How does an antibody grip a largely helical surface where oily and aromatic side chains lie among charged ones? Covering nonpolar groups tends to pay, while taking a charge out of water costs energy unless it finds a partner. Our target, the uncharacterized protein ssl0461 from Synechocystis sp., poses that problem.

Here is the target: MSCRRLSTSGVLSMSVQNLSKQDVAALTAEDVAQLAQRLENDDYTDAFEGLRDWHLLRAIAFQREDLAEPYLYLLDNETYDEA

Here is the starting antibody Fv: VH: EVQLVESGGGLVQPGGSLRLSCAASGFTFSKFEMNWVRQAPGKGLEWVGEIWFILNFPTTHYAESVKGRFTISRDDSKNSLYLQMNSLKTEDTAVYYCAREVYYYFVDDDSDLSQAPWGQGTTVTVSS VL: DIVMTQTPLSLSVTPGQPASISCKSSQSFEDSFFGYYINWVLQKPGQSPQRLIYEVSNRASGVPDRFSGSGSGTDFTLKISRVEAEDVGVYYCMQSLFKPTFGQGTKLEIK

Here is the predicted structure of the unmutated complex.
């Protein structure tokens, strides 16, 4: 049985403060890749939208290292500070 | 009981160097982001920087006032946090505290999300 | 940087009376996600700082229920329903969303 797939909208609606083990367990590599693509594009219109995605990727990295490992470079302070 | 104990403070001349340590106990040190915060005499609190690890990948952030001069490190096998301070200036004179980040995106029963320990501080004086 | 501005900077209160401290941020925390990064810290005379409130309104372990936090957007408030002598010290609001910053502090004294 595969975990329920989160869409791009589903990932955007997740609360980092309330991110449960079950929510993280349901994430797929495709979900995280979509999140990483948003961070890579840095095409945010809201002042805090990028920071929300950054914090979400960071939370995923702490709980699902397997999914986040290819994208740890996006947590680099220099890359994000320049955005 | 969660405890943080800073050490390594002292008197140093401008341009000098000093290394501070923070010994942690009573919690799973490797699971937490750690911070340095300072307080100049008669002034308020100022964040200095943070450090956390994922897959042995260190991530640090620094206040602009110390970037390039201060380096934060940690040794999880020794439950220890460090602050290497180089090119010290008189405005770096302060009490330095280590602090554990309280939470907020780890849903983990091992965490005491209601606890926010700070150490007792160690004093750094930069003076001619 | 996110600037946190506290008012008042000094407060003198008769024991048993309420106290209220305001904290304004330079950036809105209107998104519920960002509102959870607001903390309040107390430094009693001669002591290390201690957290009082995390996530806007949650009391840290051991903090009496006479302390309460509230707020949203740019406006956050710490209230003490009945001030006691042990409450003297300097109160700081703090954001921990990105590169944490503190307010200037509010010194609470007993009259």
């Amino acid at each position: 049985m595969s975990c329920r797939r989160l869409s791009t909208s589903g990932v955007l609606s997740m609360s980092v403060q309330n991110l449960s083990k079950q929510d993280v367990a349901a994430l797929t590599a495709e979900d995280v890749a979509q999140l990483a693509q948003r961070l890579e594009n840095d095409d945010y219109t809201d002042a805090f939208e990028g920071l929300r995605d950054w914090h979400l990727l960071r939370a995923i990295a702490f709980q699902r290292e397997d999914l986040a490992e290819p994208y740890l470079y996006l947590l680099d302070n220099e890359t994000y500070d320049e955005a | 009981e969660v405890q943080l104990v800073e050490s390594g403070g002292g008197l140093v001349q401008p341009g000098g160097s000093l290394r501070l340590s923070c010994a942690a106990s009573g919690f799973t040190f490797s699971k937490f982001e750690m911070n340095w915060v300072r307080q100049a005499p008669g002034k308020g609190l100022e964040w200095v920087g943070e450090i956390w690890f994922i897959l042995n990948f260190p991530t640090t952030h620094y206040a602009e006032s110390v970037k390039g001069r201060f380096t934060i490190s940690r040794d999880d096998s020794k439950n220890s946090l460090y602050l290497q301070m180089n090119s010290l200036k008189t405005e770096d004179t302060a009490v330095y505290y280590c602090a554990r980040e309280v939470y907020y995106y780890f849903v983990d029963d091992d965490s005491d999300l209601s606890q926010a320990p700070w150490g007792q501080g160690t004093t750094v004086t930069v003076s001619s | 940087d996110i600037v946190m501005t506290q008012t008042p900077l000094s407060l003198s209160v008769t024991p048993g009376q309420p106290a209220s401290i305001s904290c304004k941020s330079s950036q809105s925390f209107e998104d519920s996600f960002f509102g959870y990064y607001i903390n309040w810290v107390l430094q009693k005379p001669g002591q290390s700082p201690q957290r009082l409130i995390y996530e806007v309104s949650n009391r840290a372990s051991g903090v009496p229920d006479r302390f309460s936090g509230s707020g949203s957007g740019t406006d956050f408030t710490l209230k003490i329903s009945r001030v006691e002598a042990e409450d003297v010290g300097v109160y700081y609001c703090m954001q921990s969303l990105f590169k944490p910053t503190f307010g200037q502090g509010t010194k609470l004294e007993i009259k």

Every structure and every verdict on binding comes from computation, and none is measured. Binder residues are marked heavy or light, and numbering runs sequentially along each chain. Each mutant is made from the baseline, the best design so far, and compared with it.

We begin in CDR-H2 with heavy W52L. The starting design has no reliable pose, so we cannot say what the tryptophan touches. Would you call this mutant a stronger or weaker binder?

Result: Neither; predicted binding is comparable, and the baseline stays. The pose is still uncertain, so this tie does not show that the ring is dispensable.

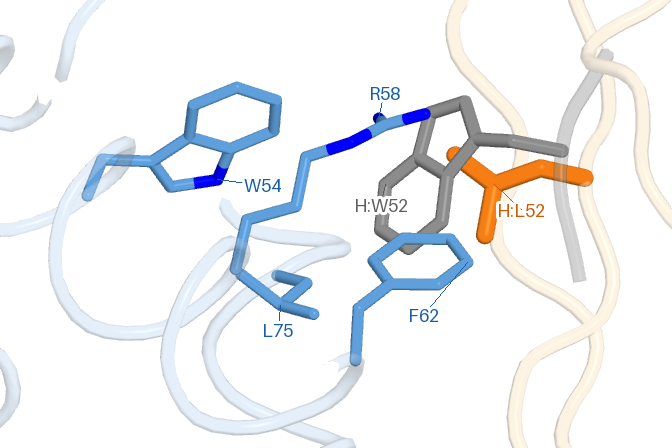
Heavy W52L, with the old side chain in gray, the new one in orange, and target W54, R58, F62 and L75 in blue. Only one of the repeated predictions is pictured each time, with dashes for its possible hydrogen bonds; the discussion ignores those that don't recur across predictions.

Heavy L55N, in the same loop, trades a leucine of unknown contacts for a polar amide. If it were built, would it beat the baseline?

Result: Probably not; they are predicted to be even, and leucine stays. The asparagine rests against target E65 and hydrogen-bonds to it through its own backbone, with no evident advantage.

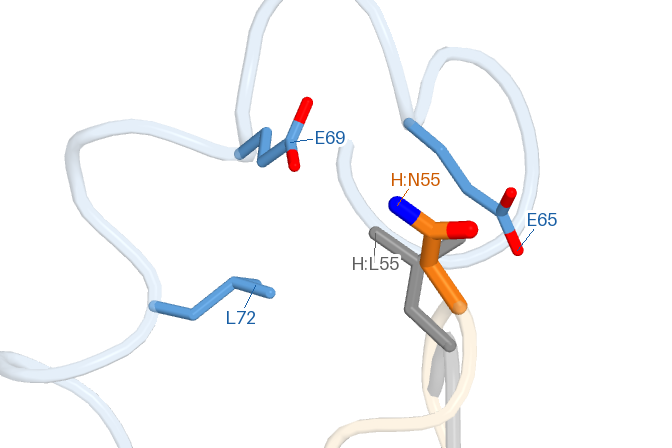
Heavy L55N, with target E65, E69 and L72.

Heavy W52E + heavy Y104T replaces rings in CDR-H2 and CDR-H3, neither reliably placed, with an acid and a small alcohol. Does the pair enhance binding?

Result: No, it reduces predicted binding and is dropped. Losing aromatic surface may be the cost, but we have no dependable pose and cannot separate the two mutations.

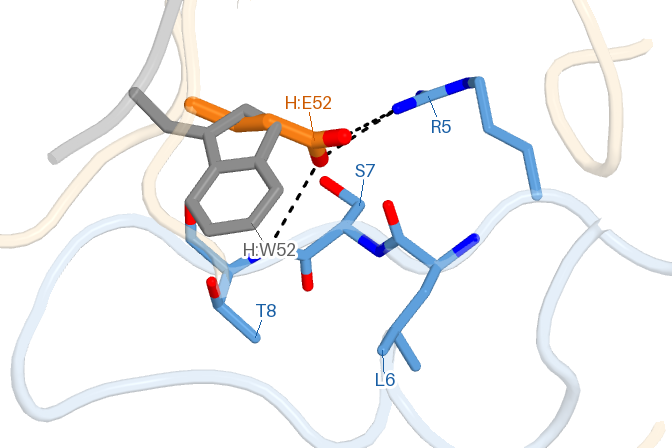
Heavy W52E, with target R5, L6, S7 and T8, and the old binder laid onto the new pose.

Light L97E puts a charge into CDR-L3, where the leucine's partners are unknown. Does it give the target a stronger partner than the baseline?

Result: No, a weaker one is predicted, so we keep leucine. No trustworthy contacts explain the loss.

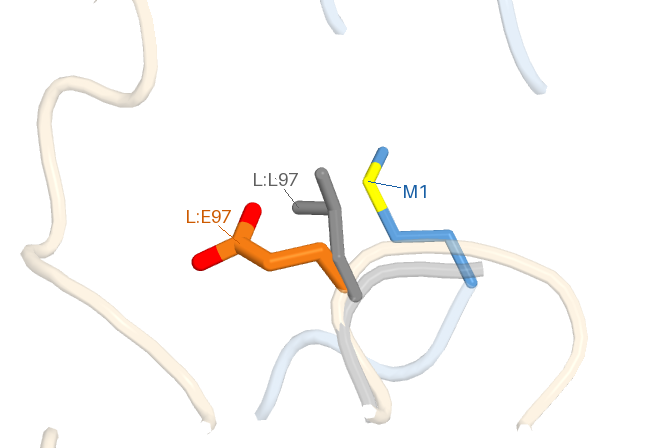
Light L97E, with target M1, and the old binder laid onto the new pose.

Heavy Y105F removes the hydroxyl from a CDR-H3 tyrosine that we cannot place on the target. Would you expect a stronger or weaker binder?

Result: Neither; computed binding is much as before, and tyrosine stays. The phenylalanine touches target V16, and the hydroxyl seems to matter little in this background.

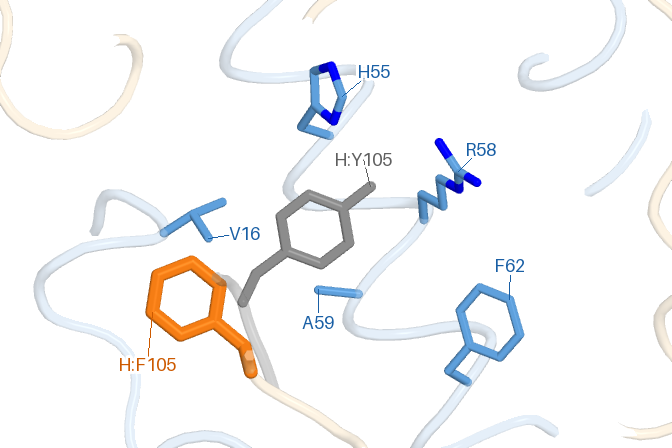
Heavy Y105F, with target V16, H55, R58, A59 and F62.

Heavy I54M + light E55N brings a flexible side chain to CDR-H2 and takes a charge from CDR-L2. Neither original residue has established contacts. Would this mutant beat the baseline?

Result: Probably not; the prediction is a tie, and neither mutation is kept. With the pose unresolved, we cannot tell two neutral changes from two that cancel.

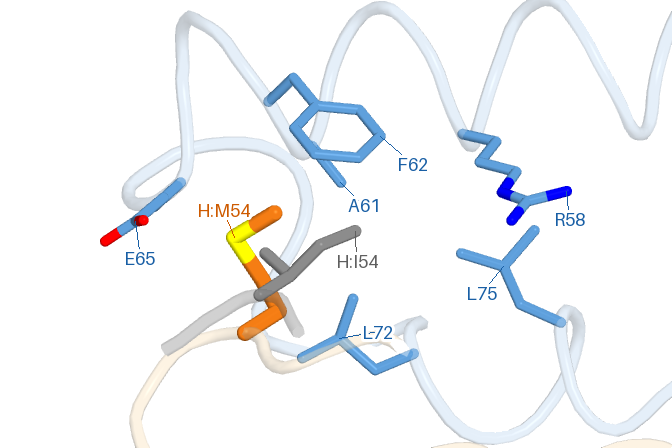
Heavy I54M, with target R58, A61, F62, E65, L72 and L75.

Heavy L55P + light L97I revisits the two unplaced leucines, restricting the backbone in CDR-H2 and moving a side-chain branch in CDR-L3. Does that enhance binding?

Result: No, predicted binding is essentially unaltered, and the baseline stands. No clear pose emerges to tell us why.

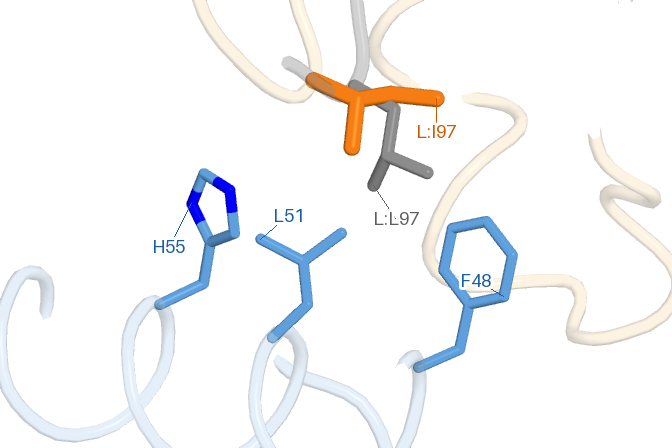
Light L97I, with target F48, L51 and H55.

Light Y36T keeps a hydroxyl but removes a CDR-L1 ring whose contacts are undetermined. Does the target get a stronger partner?

Result: No, a weaker one, by prediction, so tyrosine stays. Threonine may lack the necessary reach or surface, though the pose is too uncertain to confirm that.

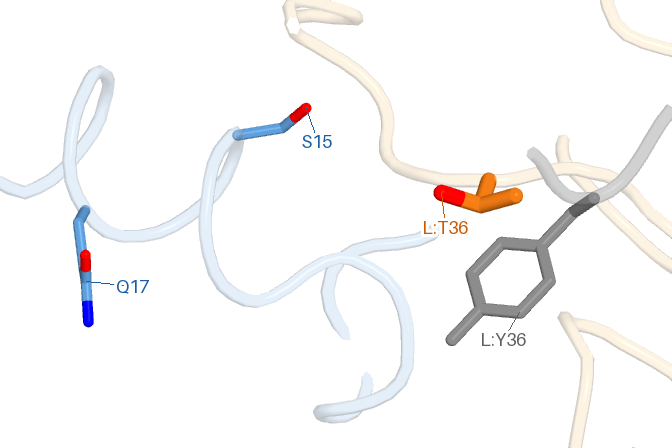
Light Y36T, with target S15 and Q17.

Light L97V shortens the CDR-L3 leucine, still without known partners, while keeping it nonpolar. Would you call this binder stronger or weaker?

Result: Weaker, as modelled, and the baseline is unchanged. We have no reliable contacts to account for it.

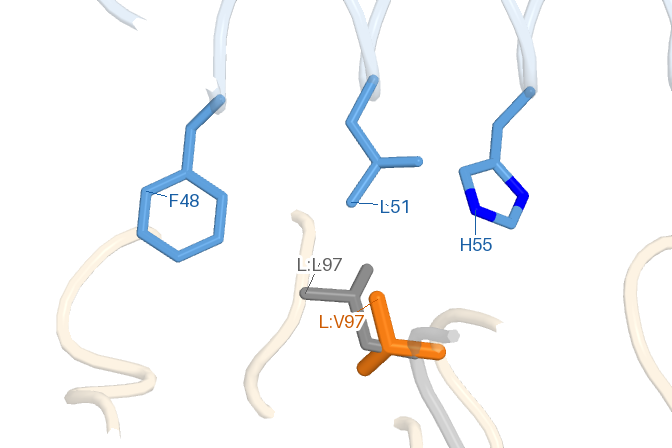
Light L97V, with target F48, L51 and H55.

Heavy Y104W exchanges an unplaced CDR-H3 tyrosine for a larger, two-ring side chain. Assuming it were built, would it beat the baseline?

Result: Most likely, yes; it is predicted to bind better and becomes the baseline. The tryptophan lies against target L19, S20, V24 and A59. Its broad face probably suits this mostly nonpolar meeting of loop and helices, helping the antibody settle into a defined pose.

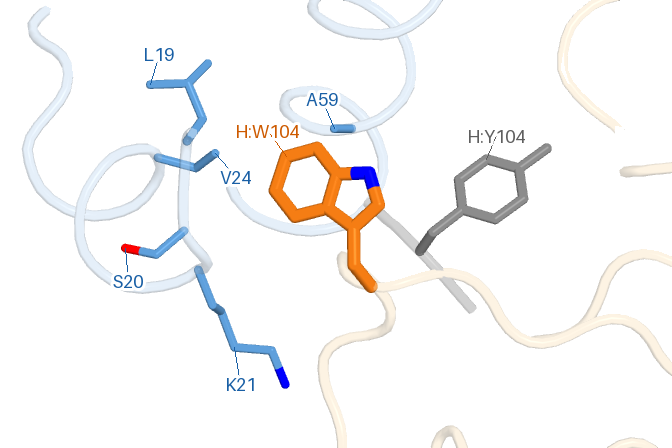
Heavy Y104W, with target L19, S20, K21, V24 and A59, and the old binder laid onto the new pose.

Heavy S111D adds a negative charge farther along CDR-H3, where the serine makes no consistent contact with the target. Does it enhance binding?

Result: No, computed binding is about the same, and serine stays. The aspartate finds no regular partner either. Contacts shift elsewhere, with heavy I54 leaving target A61 and F62 for target L75, but they bring no net gain.

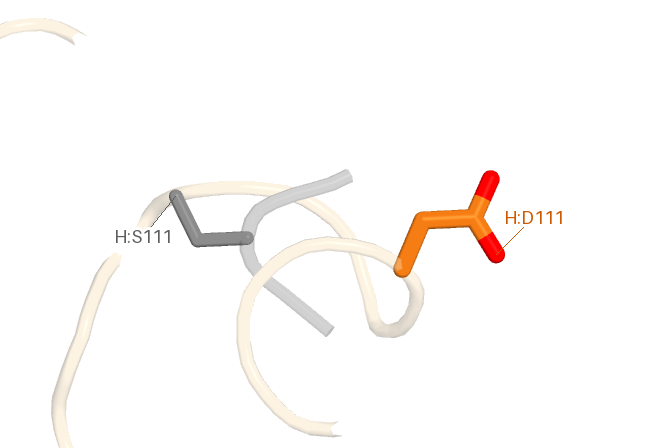
Heavy S111D, with the old binder laid onto the new pose and no target residue close enough to draw.

Consider heavy L55V + light L97V. The heavy-chain leucine touches target E65, E69 and L72. The light-chain leucine meets target F48 and H55, and its backbone hydrogen-bonds to that histidine. Does shortening both give the target a stronger partner?

Result: Yes, a stronger partner is predicted, and both mutations enter the baseline. Heavy V55 only grazes target E65, while light V97 keeps the backbone bond and now meets target L51. Nearby, light F34 gains target L51, and light F98 trades target Y80 for target F48 and E82.

Smaller side chains may let their neighbors fit better. Yet light L97V alone loses in the starting design, so any benefit from it would depend on context, and we cannot credit either mutation separately.

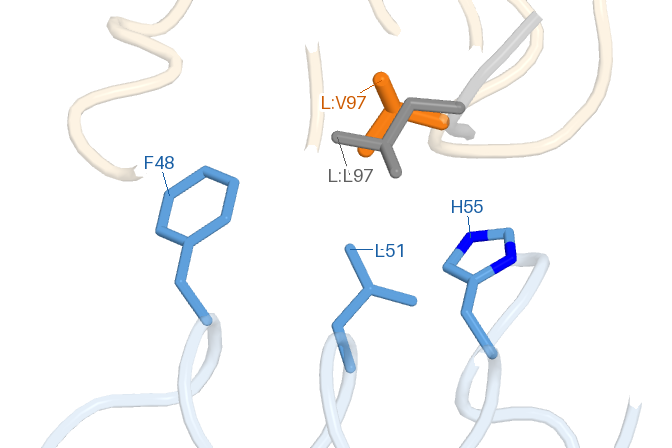
Light L97V, with target F48, L51 and H55.

Heavy N56Y puts a ring in place of a CDR-H2 asparagine that has no persistent target contact. Would you call the mutant stronger or weaker?

Result: Stronger, by prediction, and it becomes the baseline. The tyrosine has no lasting contact either. Elsewhere, heavy E50 gains a hydrogen bond to target Y80, light K99 settles against the same ring, and heavy W104 reaches target K21, although light V97 loses target L51. The benefit is presumably indirect, perhaps through loop shape.

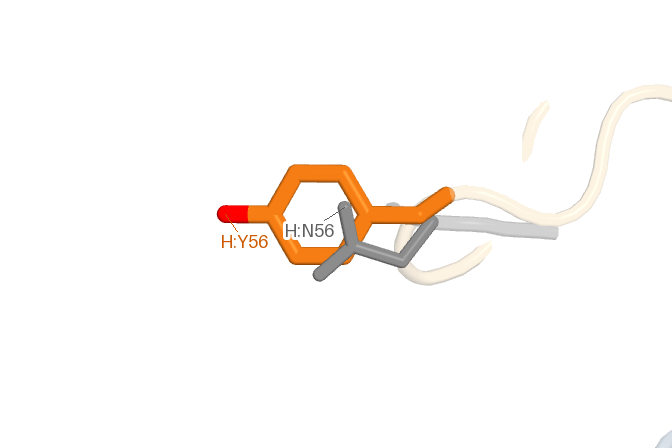
Heavy N56Y, with no target residue close enough to draw.

Heavy V55Y enlarges the valine next door, which in this baseline sits against target E65 and L72. If built, would it beat the baseline?

Result: Probably not; it is predicted to fall short, and valine stays. The tyrosine keeps both partners and adds a hydrogen bond to target E69. However, heavy E50 loses target Y80, and heavy W52 loses target W54. The extra bulk may buy a local bond by disturbing the wider fit.

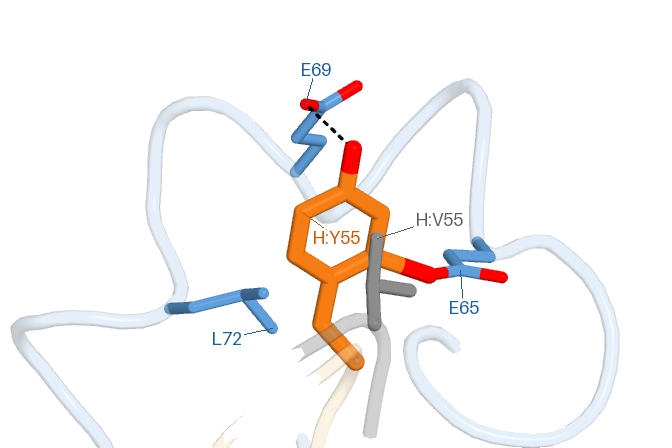
Heavy V55Y, with target E65, E69 and L72.

Heavy W52M replaces a CDR-H2 tryptophan that now lies against target W54, R58, F62 and L75. Does this enhance binding?

Result: No, modelled binding is about unchanged, so we keep tryptophan. Methionine holds all those partners except target F62, which heavy F53 picks up. A flexible nonpolar chain can apparently do much of the ring's work.

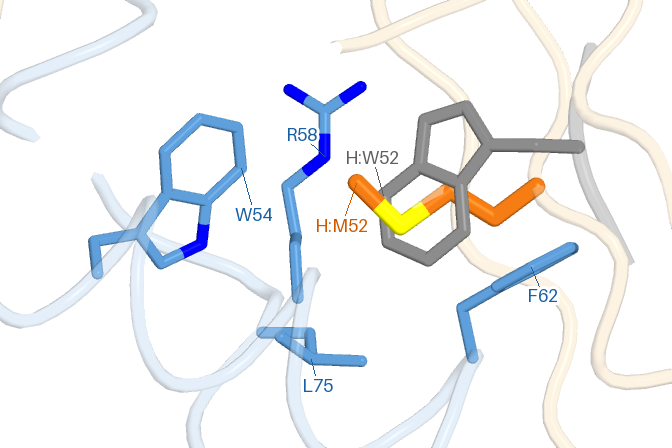
Heavy W52M, with target W54, R58, F62 and L75.

Light F98H puts a smaller, polar ring into CDR-L3, where the phenylalanine touches target F48 and L51. Does the target get a stronger partner?

Result: No, a far weaker one is predicted, and phenylalanine stays. The antibody can no longer be placed with confidence. Histidine probably fits poorly against this oily patch, which may help anchor the whole pose.

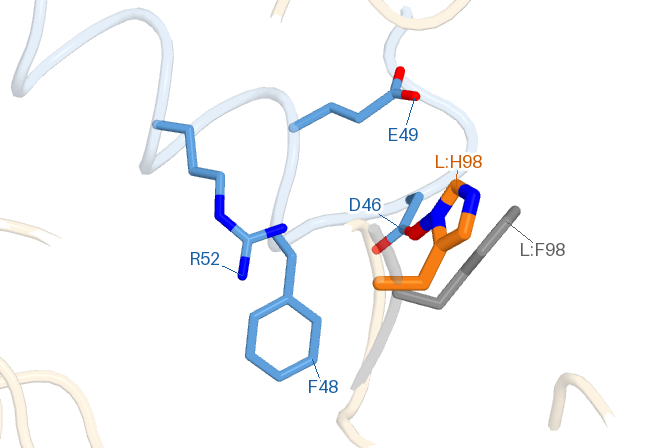
Light F98H, with target D46, F48, E49 and R52, and the old binder laid onto the new pose.

Take heavy V55K + light K99F. The valine touches target E65 and L72. The CDR-L3 lysine lies along target Y80 and D81, with a backbone-to-backbone hydrogen bond to that tyrosine. Would you expect a stronger or weaker binder?

Result: Weaker, as computed, and neither mutation is kept. Heavy K55 forms a salt bridge with target E69 and a backbone hydrogen bond to target E65, but leaves target L72. Light F99 retains the lysine's partners, while heavy E50 and heavy H61 both lose target Y80. Those losses may outweigh the new bonds, though we cannot say which mutation causes them.

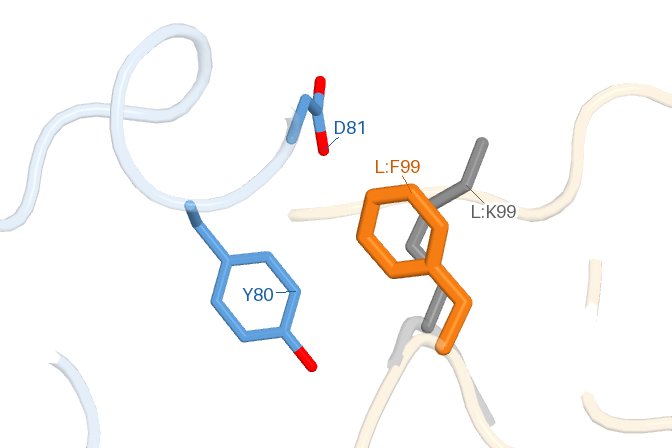
Light K99F, with target Y80 and D81.

The best design is therefore heavy L55V + heavy N56Y + heavy Y104W + light L97V. It is predicted to bind far better than the start, with moderate confidence in its interface.

Here is its sequence: VH: EVQLVESGGGLVQPGGSLRLSCAASGFTFSKFEMNWVRQAPGKGLEWVGEIWFIVYFPTTHYAESVKGRFTISRDDSKNSLYLQMNSLKTEDTAVYYCAREVYWYFVDDDSDLSQAPWGQGTTVTVSS VL: DIVMTQTPLSLSVTPGQPASISCKSSQSFEDSFFGYYINWVLQKPGQSPQRLIYEVSNRASGVPDRFSGSGSGTDFTLKISRVEAEDVGVYYCMQSVFKPTFGQGTKLEIK

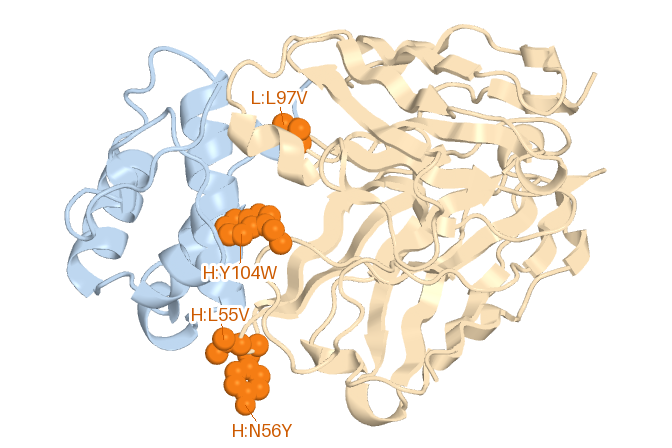
The whole final complex, with the target in pale blue, the binder in pale orange, and side chains that differ from the start as orange spheres.

So what does this target want? The predictions favor large rings on two nonpolar patches: tryptophan at heavy 104 against target L19, V24 and A59, and phenylalanine at light 98 against target F48 and L51. Heavy 52 takes tryptophan or methionine beside target W54 and L75. Tyrosine is favored at light 36, where it hydrogen-bonds to the backbone of target L19, and at heavy 56, where its effect seems indirect. The valines at heavy 55 and light 97 are favored as a pair.

Polar partners complete the modelled interface, although their individual worth is untested. Heavy E33 and light D31 form salt bridges with target R58 and R52 respectively, while heavy E50 and the backbone of light K99 hold target Y80.

The predictions argue against a polar ring at light 98 and against shrinking light Y36 to threonine. They also suggest caution with long side chains at heavy 55: both mutants that gain a bond to target E69 lose the bond from heavy E50 to target Y80, and both are predicted to bind more weakly.